# Shaping a nanobody against a DUF1651 protein

The target was a DUF1651 domain-containing protein from a strain of Synechococcus, and the sequence used may represent just one domain of it. The site on the target spanned helices and strands.

Target sequence: MQDRSDRAADASLHPHGGEGWLVNGEQELIVQFRPLGAAPQTQWVELRTFRWVRPHPPVPQSQRRMLRSSAIDAWQHMLKVGWRRCAAPVR

The binder was a nanobody of 125 residues, starting as: QVQLQESGGGLVQPGGSLRLSCAASGFTLMTGKSGWFRQAPGKEREFVAASSVLVNSTNYADSVKGRFTISTDNAKNTVYLQMNSLNSGDTAVYYCAASRRLRRFRTLDEDYGYWGQGTQVTVSS

Predicted starting complex, target first:
């Protein structure tokens, strides 16, 4: 059983966002938000940007780190401007 | 409502430095592309510099490379242009611009949908 985009685990883990994958097909980009480390209050989040032109697999483009609060803000604003949650791209 | 407000312009001697700021509201700069354009009297508006946080990209016009540096402060939702080694050819009104598009499709002007009012930079001895 593979992960599904509608699994409650994704929503229950990070109800405000800041972890998971966002895609913008119009811009041909997908971004992974990946929390670093175990400390919940001071977590850095790594953002990994990939160019994604289906049907090809995503190609790494860049990465950066930001504080969890900044990552949540970015996630929420990205949803307002045409990005959508998605499952991790095929393995 | 998106608003871009420039500041930091002024009069400076040749060889001097200035730092321009552009504070954005209604638009989160790190989710898009932001940059600077300039227009000297009697000339068309020209590209100066642009950056995108998400794709970790910066671009500069050839005339300013090595002298100007673009940067962003995501916490303040502000983009900056540090201008060093200024000369009379840098005299212009400088405009902040922003785009929701991260990928270049068209000419640089067409990629930018949001513009500030401009701030004057004058290099004079």

At the site, the target's helices supplied Glu26 and Gln27, along with Ser70, Asp73, Ala74, His77, Met78 and Val81. Its strands supplied Glu28, Leu29, Val31, Leu47, Thr49, Gln61, Ser62, Arg64 and Met66, and a loop added Trp83.

All three of the nanobody's binding loops met the target. In CDR1, Thr28, Met30 and Thr31 together covered target Met66, His77 and Met78. In CDR2, Val53 and Leu54 made backbone hydrogen bonds to the target's strands, with Val55 packed beside them. In CDR3, residues 100 to 103 engaged target Glu26 through Leu29, as well as Val81.

Residues are numbered sequentially along each chain, without an antibody numbering scheme. Every structure and binding outcome here was a computed prediction, with no laboratory measurement behind it. Each variant was built from, and compared with, the best design up to that point, called the current lead.

## 1. Valine 55 to leucine

The predicted binding verdict on valine 55 to leucine in CDR2 was steady. Valine had rested against target Leu29 and Gln61, whereas leucine made a backbone hydrogen bond to target Ser62. Binder Asn56 gained a hydrogen bond to the backbone of target Gln63, but binder Arg100 lost its contact with target Val81. Gains and losses may have cancelled, and the starting design remained the current lead.

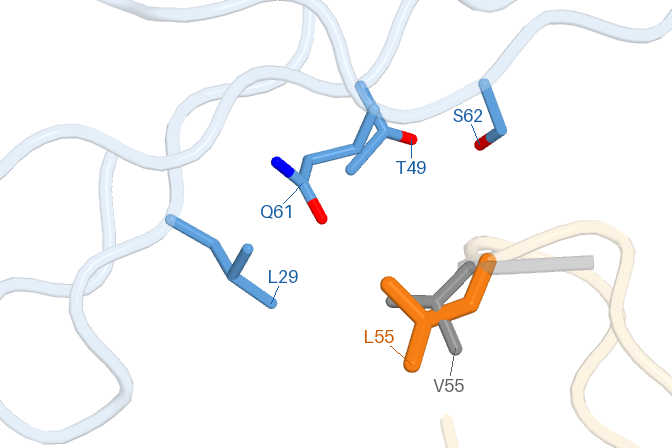
Valine 55 (gray) to leucine (orange), with target Leu29, Thr49, Gln61 and Ser62 in blue. Only one of the repeated predictions is pictured each time, with dashes for its possible hydrogen bonds; the text counts only contacts that most of the models share.

## 2. Swaps at 28, 53, 55 and 102

Threonine 28 to glycine, valine 53 to leucine, valine 55 to alanine and leucine 102 to phenylalanine were together expected to leave the complex about as strong as before. The binder shifted, and its small Gly28 and Ala55 only grazed the target. Binder Leu53 lay against target Arg64 and Met66, and binder Phe102 against target Leu29 and Thr49, but each lost a backbone hydrogen bond.

Binder Thr31 gained such a bond to target Gln27, while CDR3 lost its packing on target Val81 and its salt bridge to target Glu28. This looked like an even trade, and none of the swaps was kept.

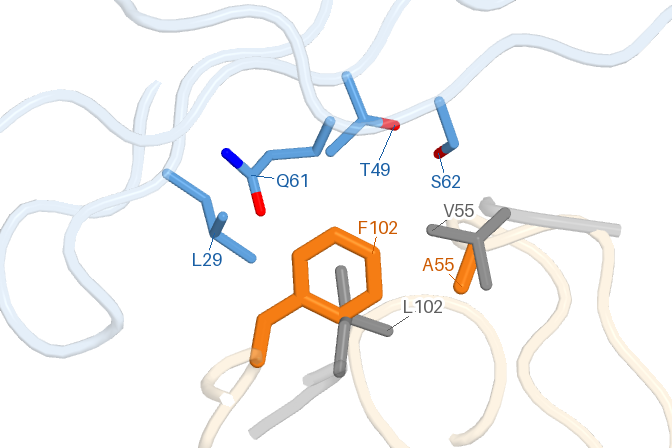
Leucine 102 to phenylalanine and valine 55 to alanine near target Leu29, Thr49, Gln61 and Ser62, with the old binder laid onto the new pose.

## 3. Arginine 100 to asparagine

Taken on its own, arginine 100 to asparagine appeared to favor predicted binding by a large margin. Both residues at this CDR3 position made a backbone hydrogen bond to target Gln27 and touched target Val81. Elsewhere, binder Leu102 stopped packing against target Gln27, so the contacts did not explain the gain. Possibly a short, neutral amide was easier to accommodate than a long, charged chain in a loop already rich in arginine. This variant became the current lead.

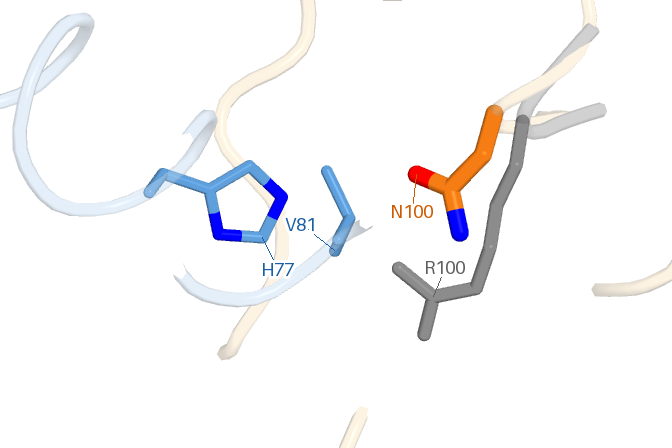
Arginine 100 to asparagine, beside target His77 and Val81.

## 4. Valine 55 to lysine

After valine 55 to lysine, the binder was predicted to hold the target far more loosely than the current lead did. Valine had sat against target Leu29 and Gln61, but the lysine variant could not be placed reliably. Since leucine had been tolerated here, a reasonable inference was that a positive charge suited this partly nonpolar patch poorly. Valine stayed.

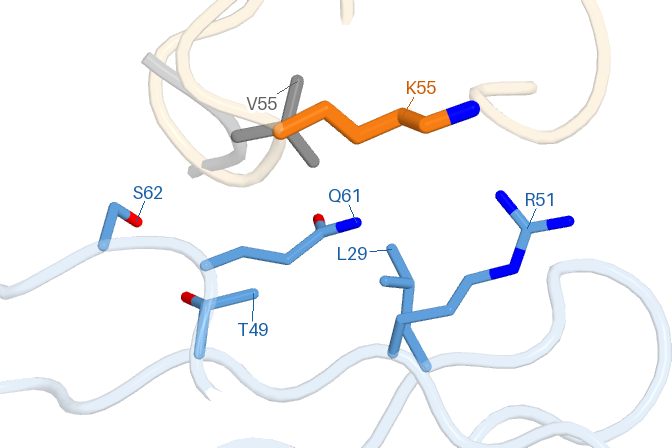
Valine 55 to lysine, with target Leu29, Thr49, Arg51, Gln61 and Ser62.

## 5. Leucine 102 to histidine

For leucine 102 to histidine in CDR3, the computed verdict was that binding worsened. Histidine preserved both the backbone hydrogen bond to target Gln27 and the contact with target Leu29, and binder Arg103 even ceased to crowd the like charge of target Arg51. The contacts alone gave no reason for the loss, although a polar ring may have been a poorer partner for target Leu29. Leucine was retained.

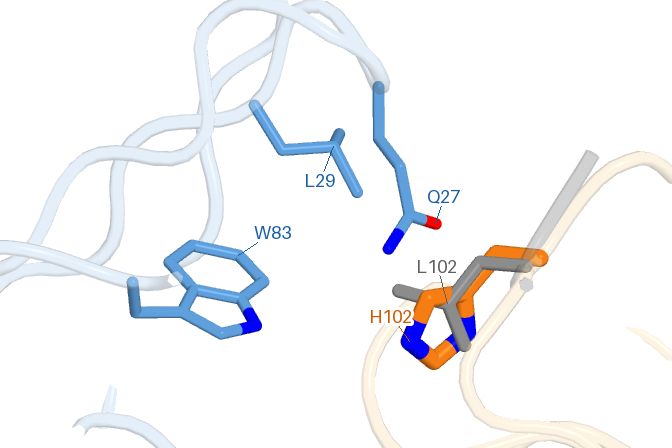
Leucine 102 to histidine, with target Gln27, Leu29 and Trp83.

## 6. Swaps at 31, 53, 56 and 103

Threonine 31 to proline, valine 53 to leucine, asparagine 56 to serine and arginine 103 to glutamate were expected to weaken the complex greatly. In the current lead, Thr31 touched target Ala74, His77 and Met78, Val53 engaged target Arg64, Asn56 brushed target Ser62, and Arg103 formed a salt bridge with target Glu28. No trustworthy arrangement emerged for the variant. Glutamate might have repelled target Glu28, or proline might have distorted CDR1, but no swap could be singled out. All were dropped.

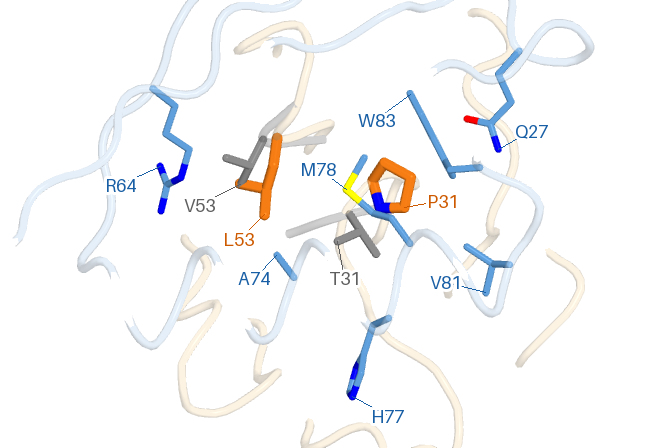
Threonine 31 to proline and valine 53 to leucine, with target residues including Arg64, Ala74, His77 and Met78.

## 7. Swaps at 31, 53, 56 and 101

Taken as a set, threonine 31 to valine, valine 53 to proline, asparagine 56 to aspartate and arginine 101 to asparagine appeared to favor modelled binding. Binder Val31 kept contact with target Met78 but let go of target Ala74 and His77. Binder Pro53 kept the backbone hydrogen bond to target Arg64 without the packing, and positions 56 and 101 stayed at the fringe.

The new contacts came from neighbors: binder Met30 settled against target Arg64, and binder Leu54 against target Val31 and Trp83. Better burial of that leucine was a plausible cause, though the credit belonged to the group. All four swaps entered the current lead.

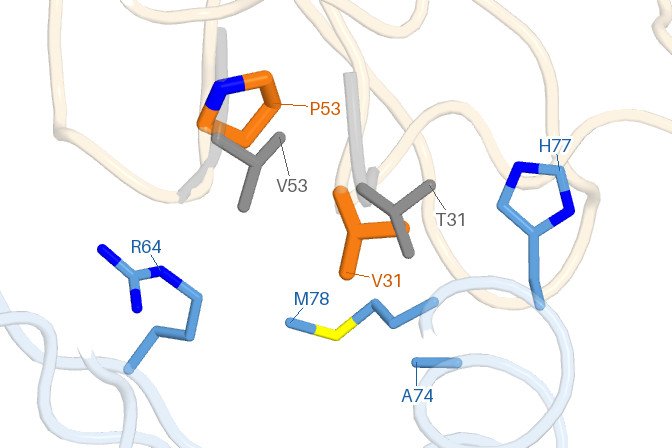
Threonine 31 to valine and valine 53 to proline, with target Arg64, Ala74, His77 and Met78.

## 8. Asparagine 100 to isoleucine

After asparagine 100 to isoleucine, the binder's predicted grip was looser than the current lead's. By this stage Asn100 also made a hydrogen bond to target His77. Isoleucine kept the backbone bond to target Gln27 and the contact with target Val81, but its hydrocarbon side chain could not bond to the histidine. Together with the arginine result, this suggested a preference for a compact, neutral, polar residue. Asparagine stayed.

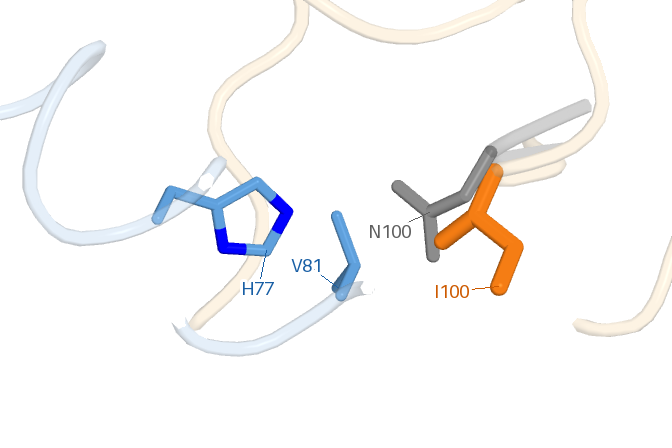
Asparagine 100 to isoleucine, beside target His77 and Val81.

## 9. Phenylalanine 27 to tyrosine

The verdict on phenylalanine 27 to tyrosine in CDR1 was that predicted binding worsened sharply. Phenylalanine had leaned on target His77, which tyrosine hardly reached. Binder Asp56 gained packing on target Ser62 and a salt bridge to target Arg64, but CDR3 lost two hydrogen bonds, from Asn100 to target His77 and from the Leu102 backbone to target Gln27. The added hydroxyl may have disturbed how the loops sat together. The swap was discarded.

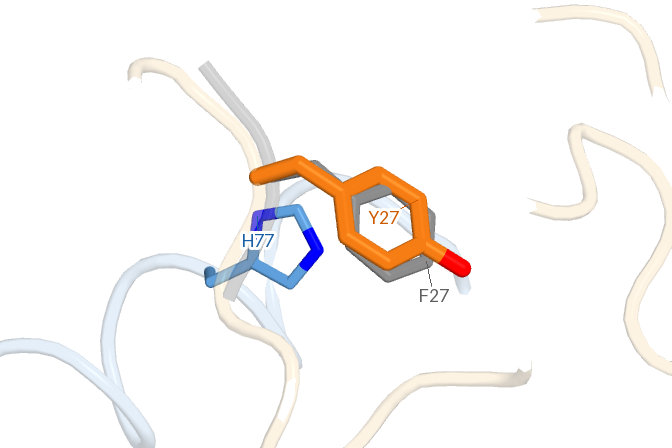
Phenylalanine 27 to tyrosine, beside target His77.

## 10. Phenylalanine 27 to arginine

Phenylalanine 27 to arginine was expected to weaken the complex severely. Arginine kept the contact with target His77 and added a hydrogen bond to it, while binder Val31 gained target Ala74 and His77, so the interface offered no explanation. This phenylalanine often helps support CDR1 in antibody domains, and both of the more polar replacements may have filled that role poorly. The current lead was unchanged.

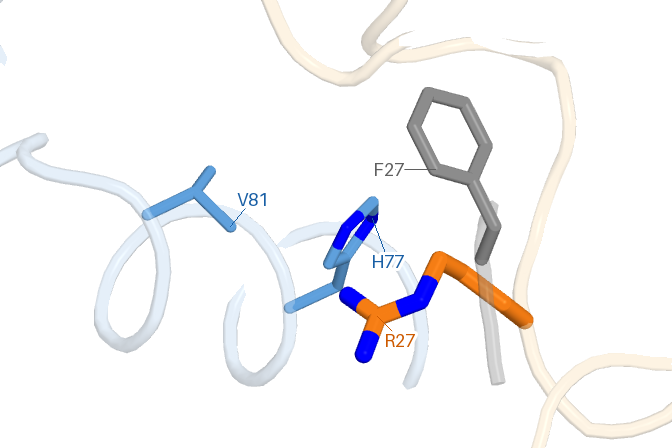
Phenylalanine 27 to arginine, with target His77 and Val81.

## 11. Asparagine 101 to histidine

By itself, asparagine 101 to histidine appeared neutral for predicted binding. Either residue only skimmed target Gln27, which suggested that this CDR3 side chain contributed little. Binder Val31 gained contact with target Ala74, and binder Arg103 bonded to the backbone of target Gln27 while approaching the like charge of target Arg51. Asparagine was kept.

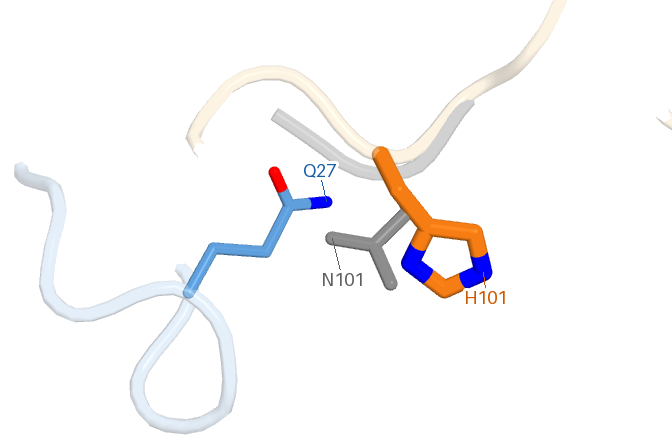
Asparagine 101 to histidine, beside target Gln27.

## 12. Threonine 28 to asparagine

After threonine 28 to asparagine, the binder was predicted to hold the target more tightly than the current lead did. Old and new residues alike lay against target Ala74 and His77, leaving no new contact to explain the gain. The amide may have fitted this helix surface better, or favored a helpful shape of CDR1. Asn28 was carried into the current lead.

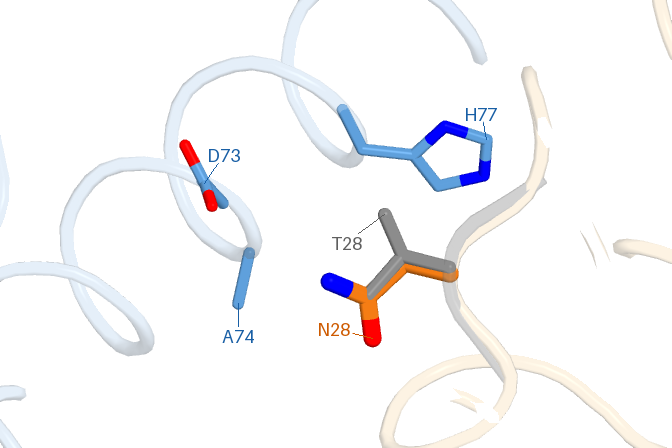
Threonine 28 to asparagine, with target Asp73, Ala74 and His77.

## 13. Phenylalanine 105 to proline

For phenylalanine 105 to proline, the computed binding verdict was steady. Neither residue made lasting contact with the target, although binder Arg103 picked up a hydrogen bond to the backbone of target Glu26. This part of CDR3 apparently tolerated even proline's restricted backbone. The swap was not adopted.

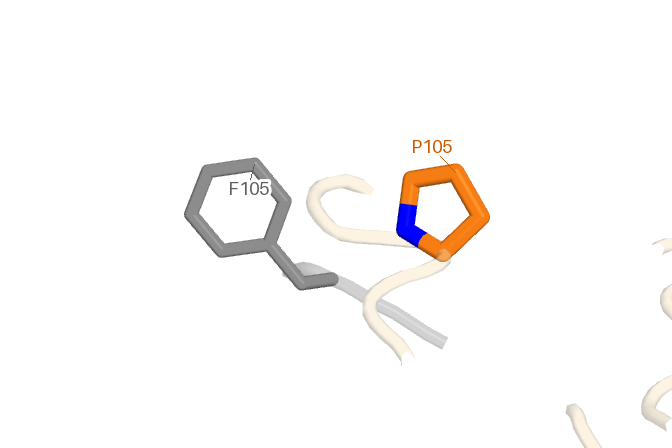
Phenylalanine 105 to proline, with the old binder laid onto the new pose and no target residue near enough to draw.

## 14. Methionine 30 to alanine

Methionine 30 to alanine in CDR1 was expected to leave the strength of the complex essentially unchanged. Methionine had packed against target Arg64, whereas alanine only grazed target Arg64 and Met66. Binder Arg103 also traded its salt bridge with target Glu28 for a hydrogen bond to the backbone of target Glu26. Neither the methionine contact nor that salt bridge therefore seemed indispensable. The current lead kept Met30.

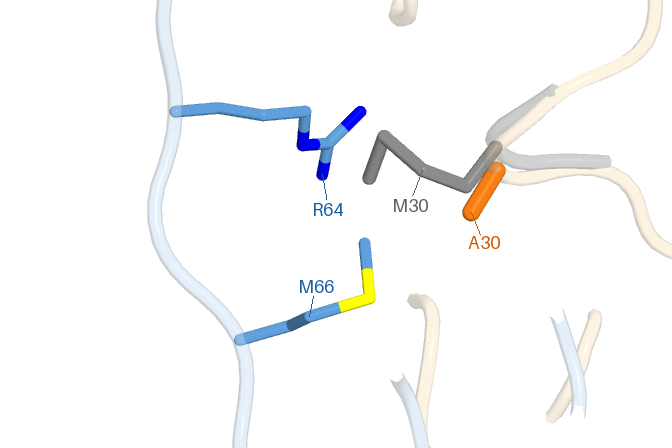
Methionine 30 to alanine, beside target Arg64 and Met66.

## 15. Asparagine 28 to serine

Taken alone, asparagine 28 to serine appeared to disfavor modelled binding. Serine still touched target Ala74 and His77, and binder Asn74 gained a contact with target Met66, so no lost interaction accounted for the result. Asparagine had now outperformed both serine and threonine, suggesting that its longer amide suited this spot better than a short hydroxyl side chain. It remained in place.

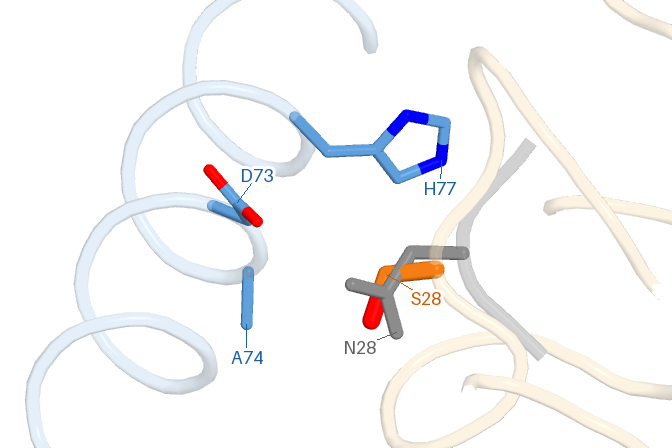
Asparagine 28 to serine, with target Asp73, Ala74 and His77.

## 16. Lysine 33 to leucine

After lysine 33 to leucine, the binder was predicted to hold on about as tightly as the current lead. This CDR1 position had no persistent target contact with either residue, which probably explained why removing its charge mattered little. Binder Arg103 lost its packing against target Gln27 at no evident cost. Lysine stayed.

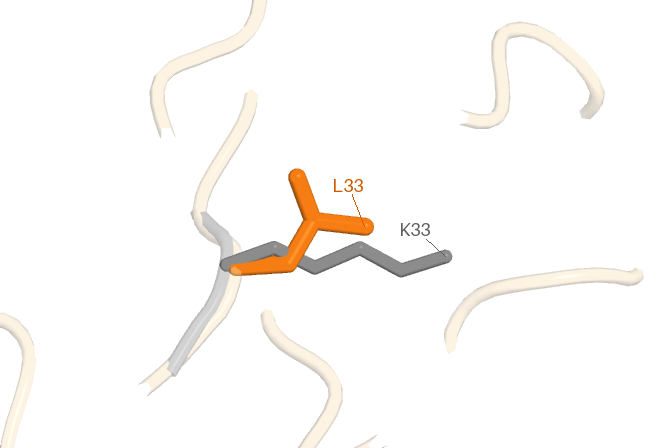
Lysine 33 to leucine, with no target residue near enough to draw.

## 17. Glutamate 110 to serine

The verdict on glutamate 110 to serine was that predicted binding held steady. Neither side chain at this CDR3 position consistently reached the target, and no contacts changed elsewhere. The negative charge thus seemed unimportant to recognition, and the current lead stood.

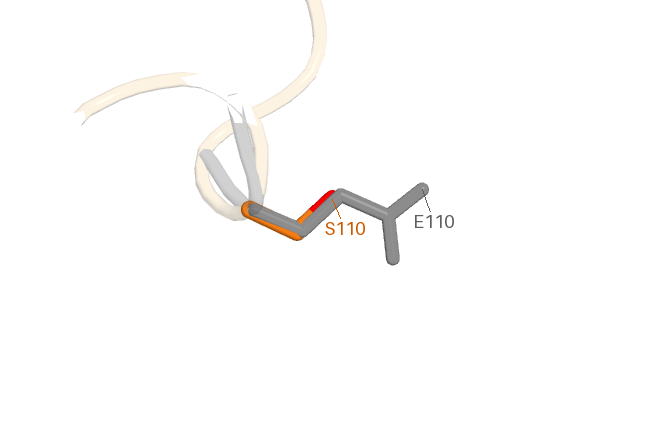
Glutamate 110 to serine, with no target residue close enough to show.

## 18. Swaps at 28, 30, 55 and 56

Asparagine 28 to histidine, methionine 30 to tyrosine, valine 55 to leucine and aspartate 56 to arginine were expected to weaken the complex greatly. Both new rings added contacts. Binder His28 reached target Asp73 and bonded to the backbone of target Ser70, while binder Tyr30 bonded to target Arg64 and reached target Met66.

In CDR2, however, Leu55 lost target Gln61, and Leu54 lost its backbone hydrogen bond to target Thr49. Binder Arg56 packed against target Ser62 and Arg64 and bonded to the backbone of target Gln63, but it brought a positive charge close to that of Arg64. Repulsion and the lost bond may have outweighed the additions, although no single swap was isolated. The set was rejected.

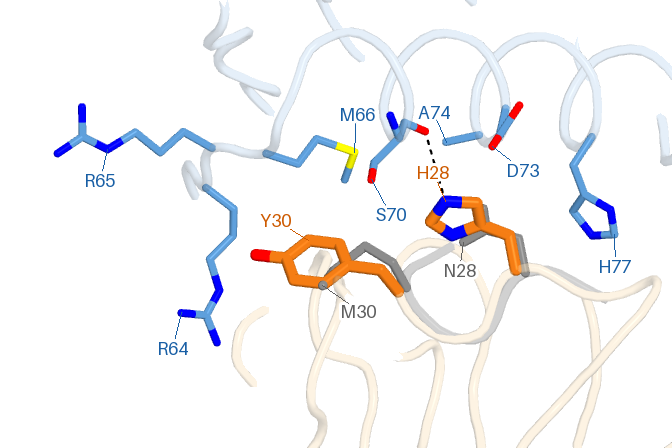
Asparagine 28 to histidine and methionine 30 to tyrosine, with target residues including Arg64, Met66, Ser70, Asp73, Ala74 and His77.

## 19. Swaps at 27, 31, 56 and 103

Taken together, phenylalanine 27 to leucine, valine 31 to serine, aspartate 56 to tyrosine and arginine 103 to threonine appeared to disfavor predicted binding strongly. In the current lead, Phe27 and Asp56 touched the target only lightly, Val31 rested on target Met78, and Arg103 lay against target Gln27 and Glu28, forming a salt bridge with the latter. The variant yielded no dependable binding geometry. Lost packing or a less well supported CDR1 could have contributed, but the causes could not be separated. None of the swaps was kept.

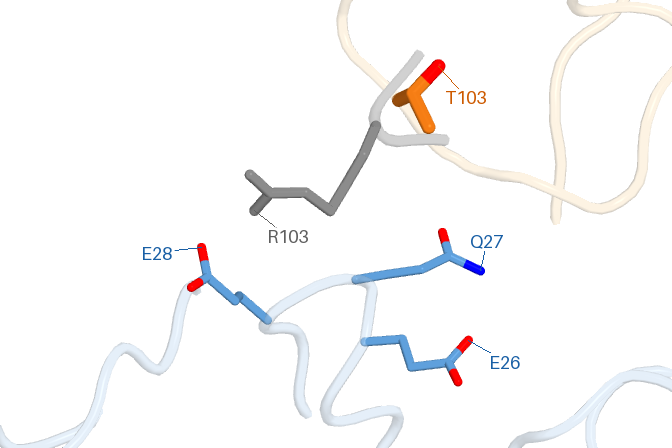
Arginine 103 to threonine near target Glu26, Gln27 and Glu28, with the variant laid onto the earlier design's pose.

## The best design and what the target favored

The best design was variant 12, predicted to bind far better than the start and modelled with a confident interface. It carried Asn100 from variant 3, then Val31, Pro53, Asp56 and Asn101 from variant 7, and finally Asn28.

Final sequence: QVQLQESGGGLVQPGGSLRLSCAASGFNLMVGKSGWFRQAPGKEREFVAASSPLVDSTNYADSVKGRFTISTDNAKNTVYLQMNSLNSGDTAVYYCAASNNLRRFRTLDEDYGYWGQGTQVTVSS

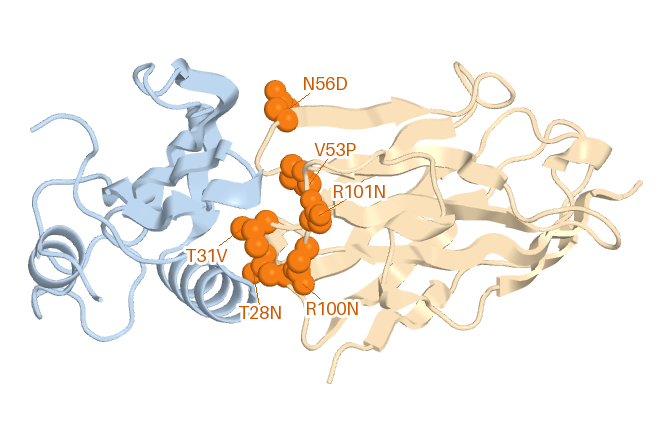
The whole final complex, with the target pale blue, the binder pale orange and the side chains that differ from the start as orange spheres.

Against the target's helix, the predictions favored neutral amides at binder positions 28 and 100, the first lying on target Ala74 and His77 and the second bonding to His77 beside Val81. Along the strands, they favored a nonpolar CDR2 anchored by backbone hydrogen bonds from Pro53 and Leu54, with Leu54 against target Val31 and Trp83 and an aliphatic residue at 55 near target Leu29. Binder Val31 covered target Met78, though it and Pro53 were supported only as part of a group. In CDR3, leucine was preferred to histidine at 102, with its backbone bonded to target Gln27, and Arg103 paired with target Glu28 but was never swapped alone.

Binder positions 30, 33, 101, 105 and 110 tolerated the single swaps tried. The predictions argued against replacing binder Phe27 with tyrosine or arginine, and against lysine at 55, serine at 28, and arginine or isoleucine at 100. More tentatively, they argued against placing like charges beside target Arg64 or Glu28. They favored a well-fitting side chain and preserved loop contacts over simply touching more of the target.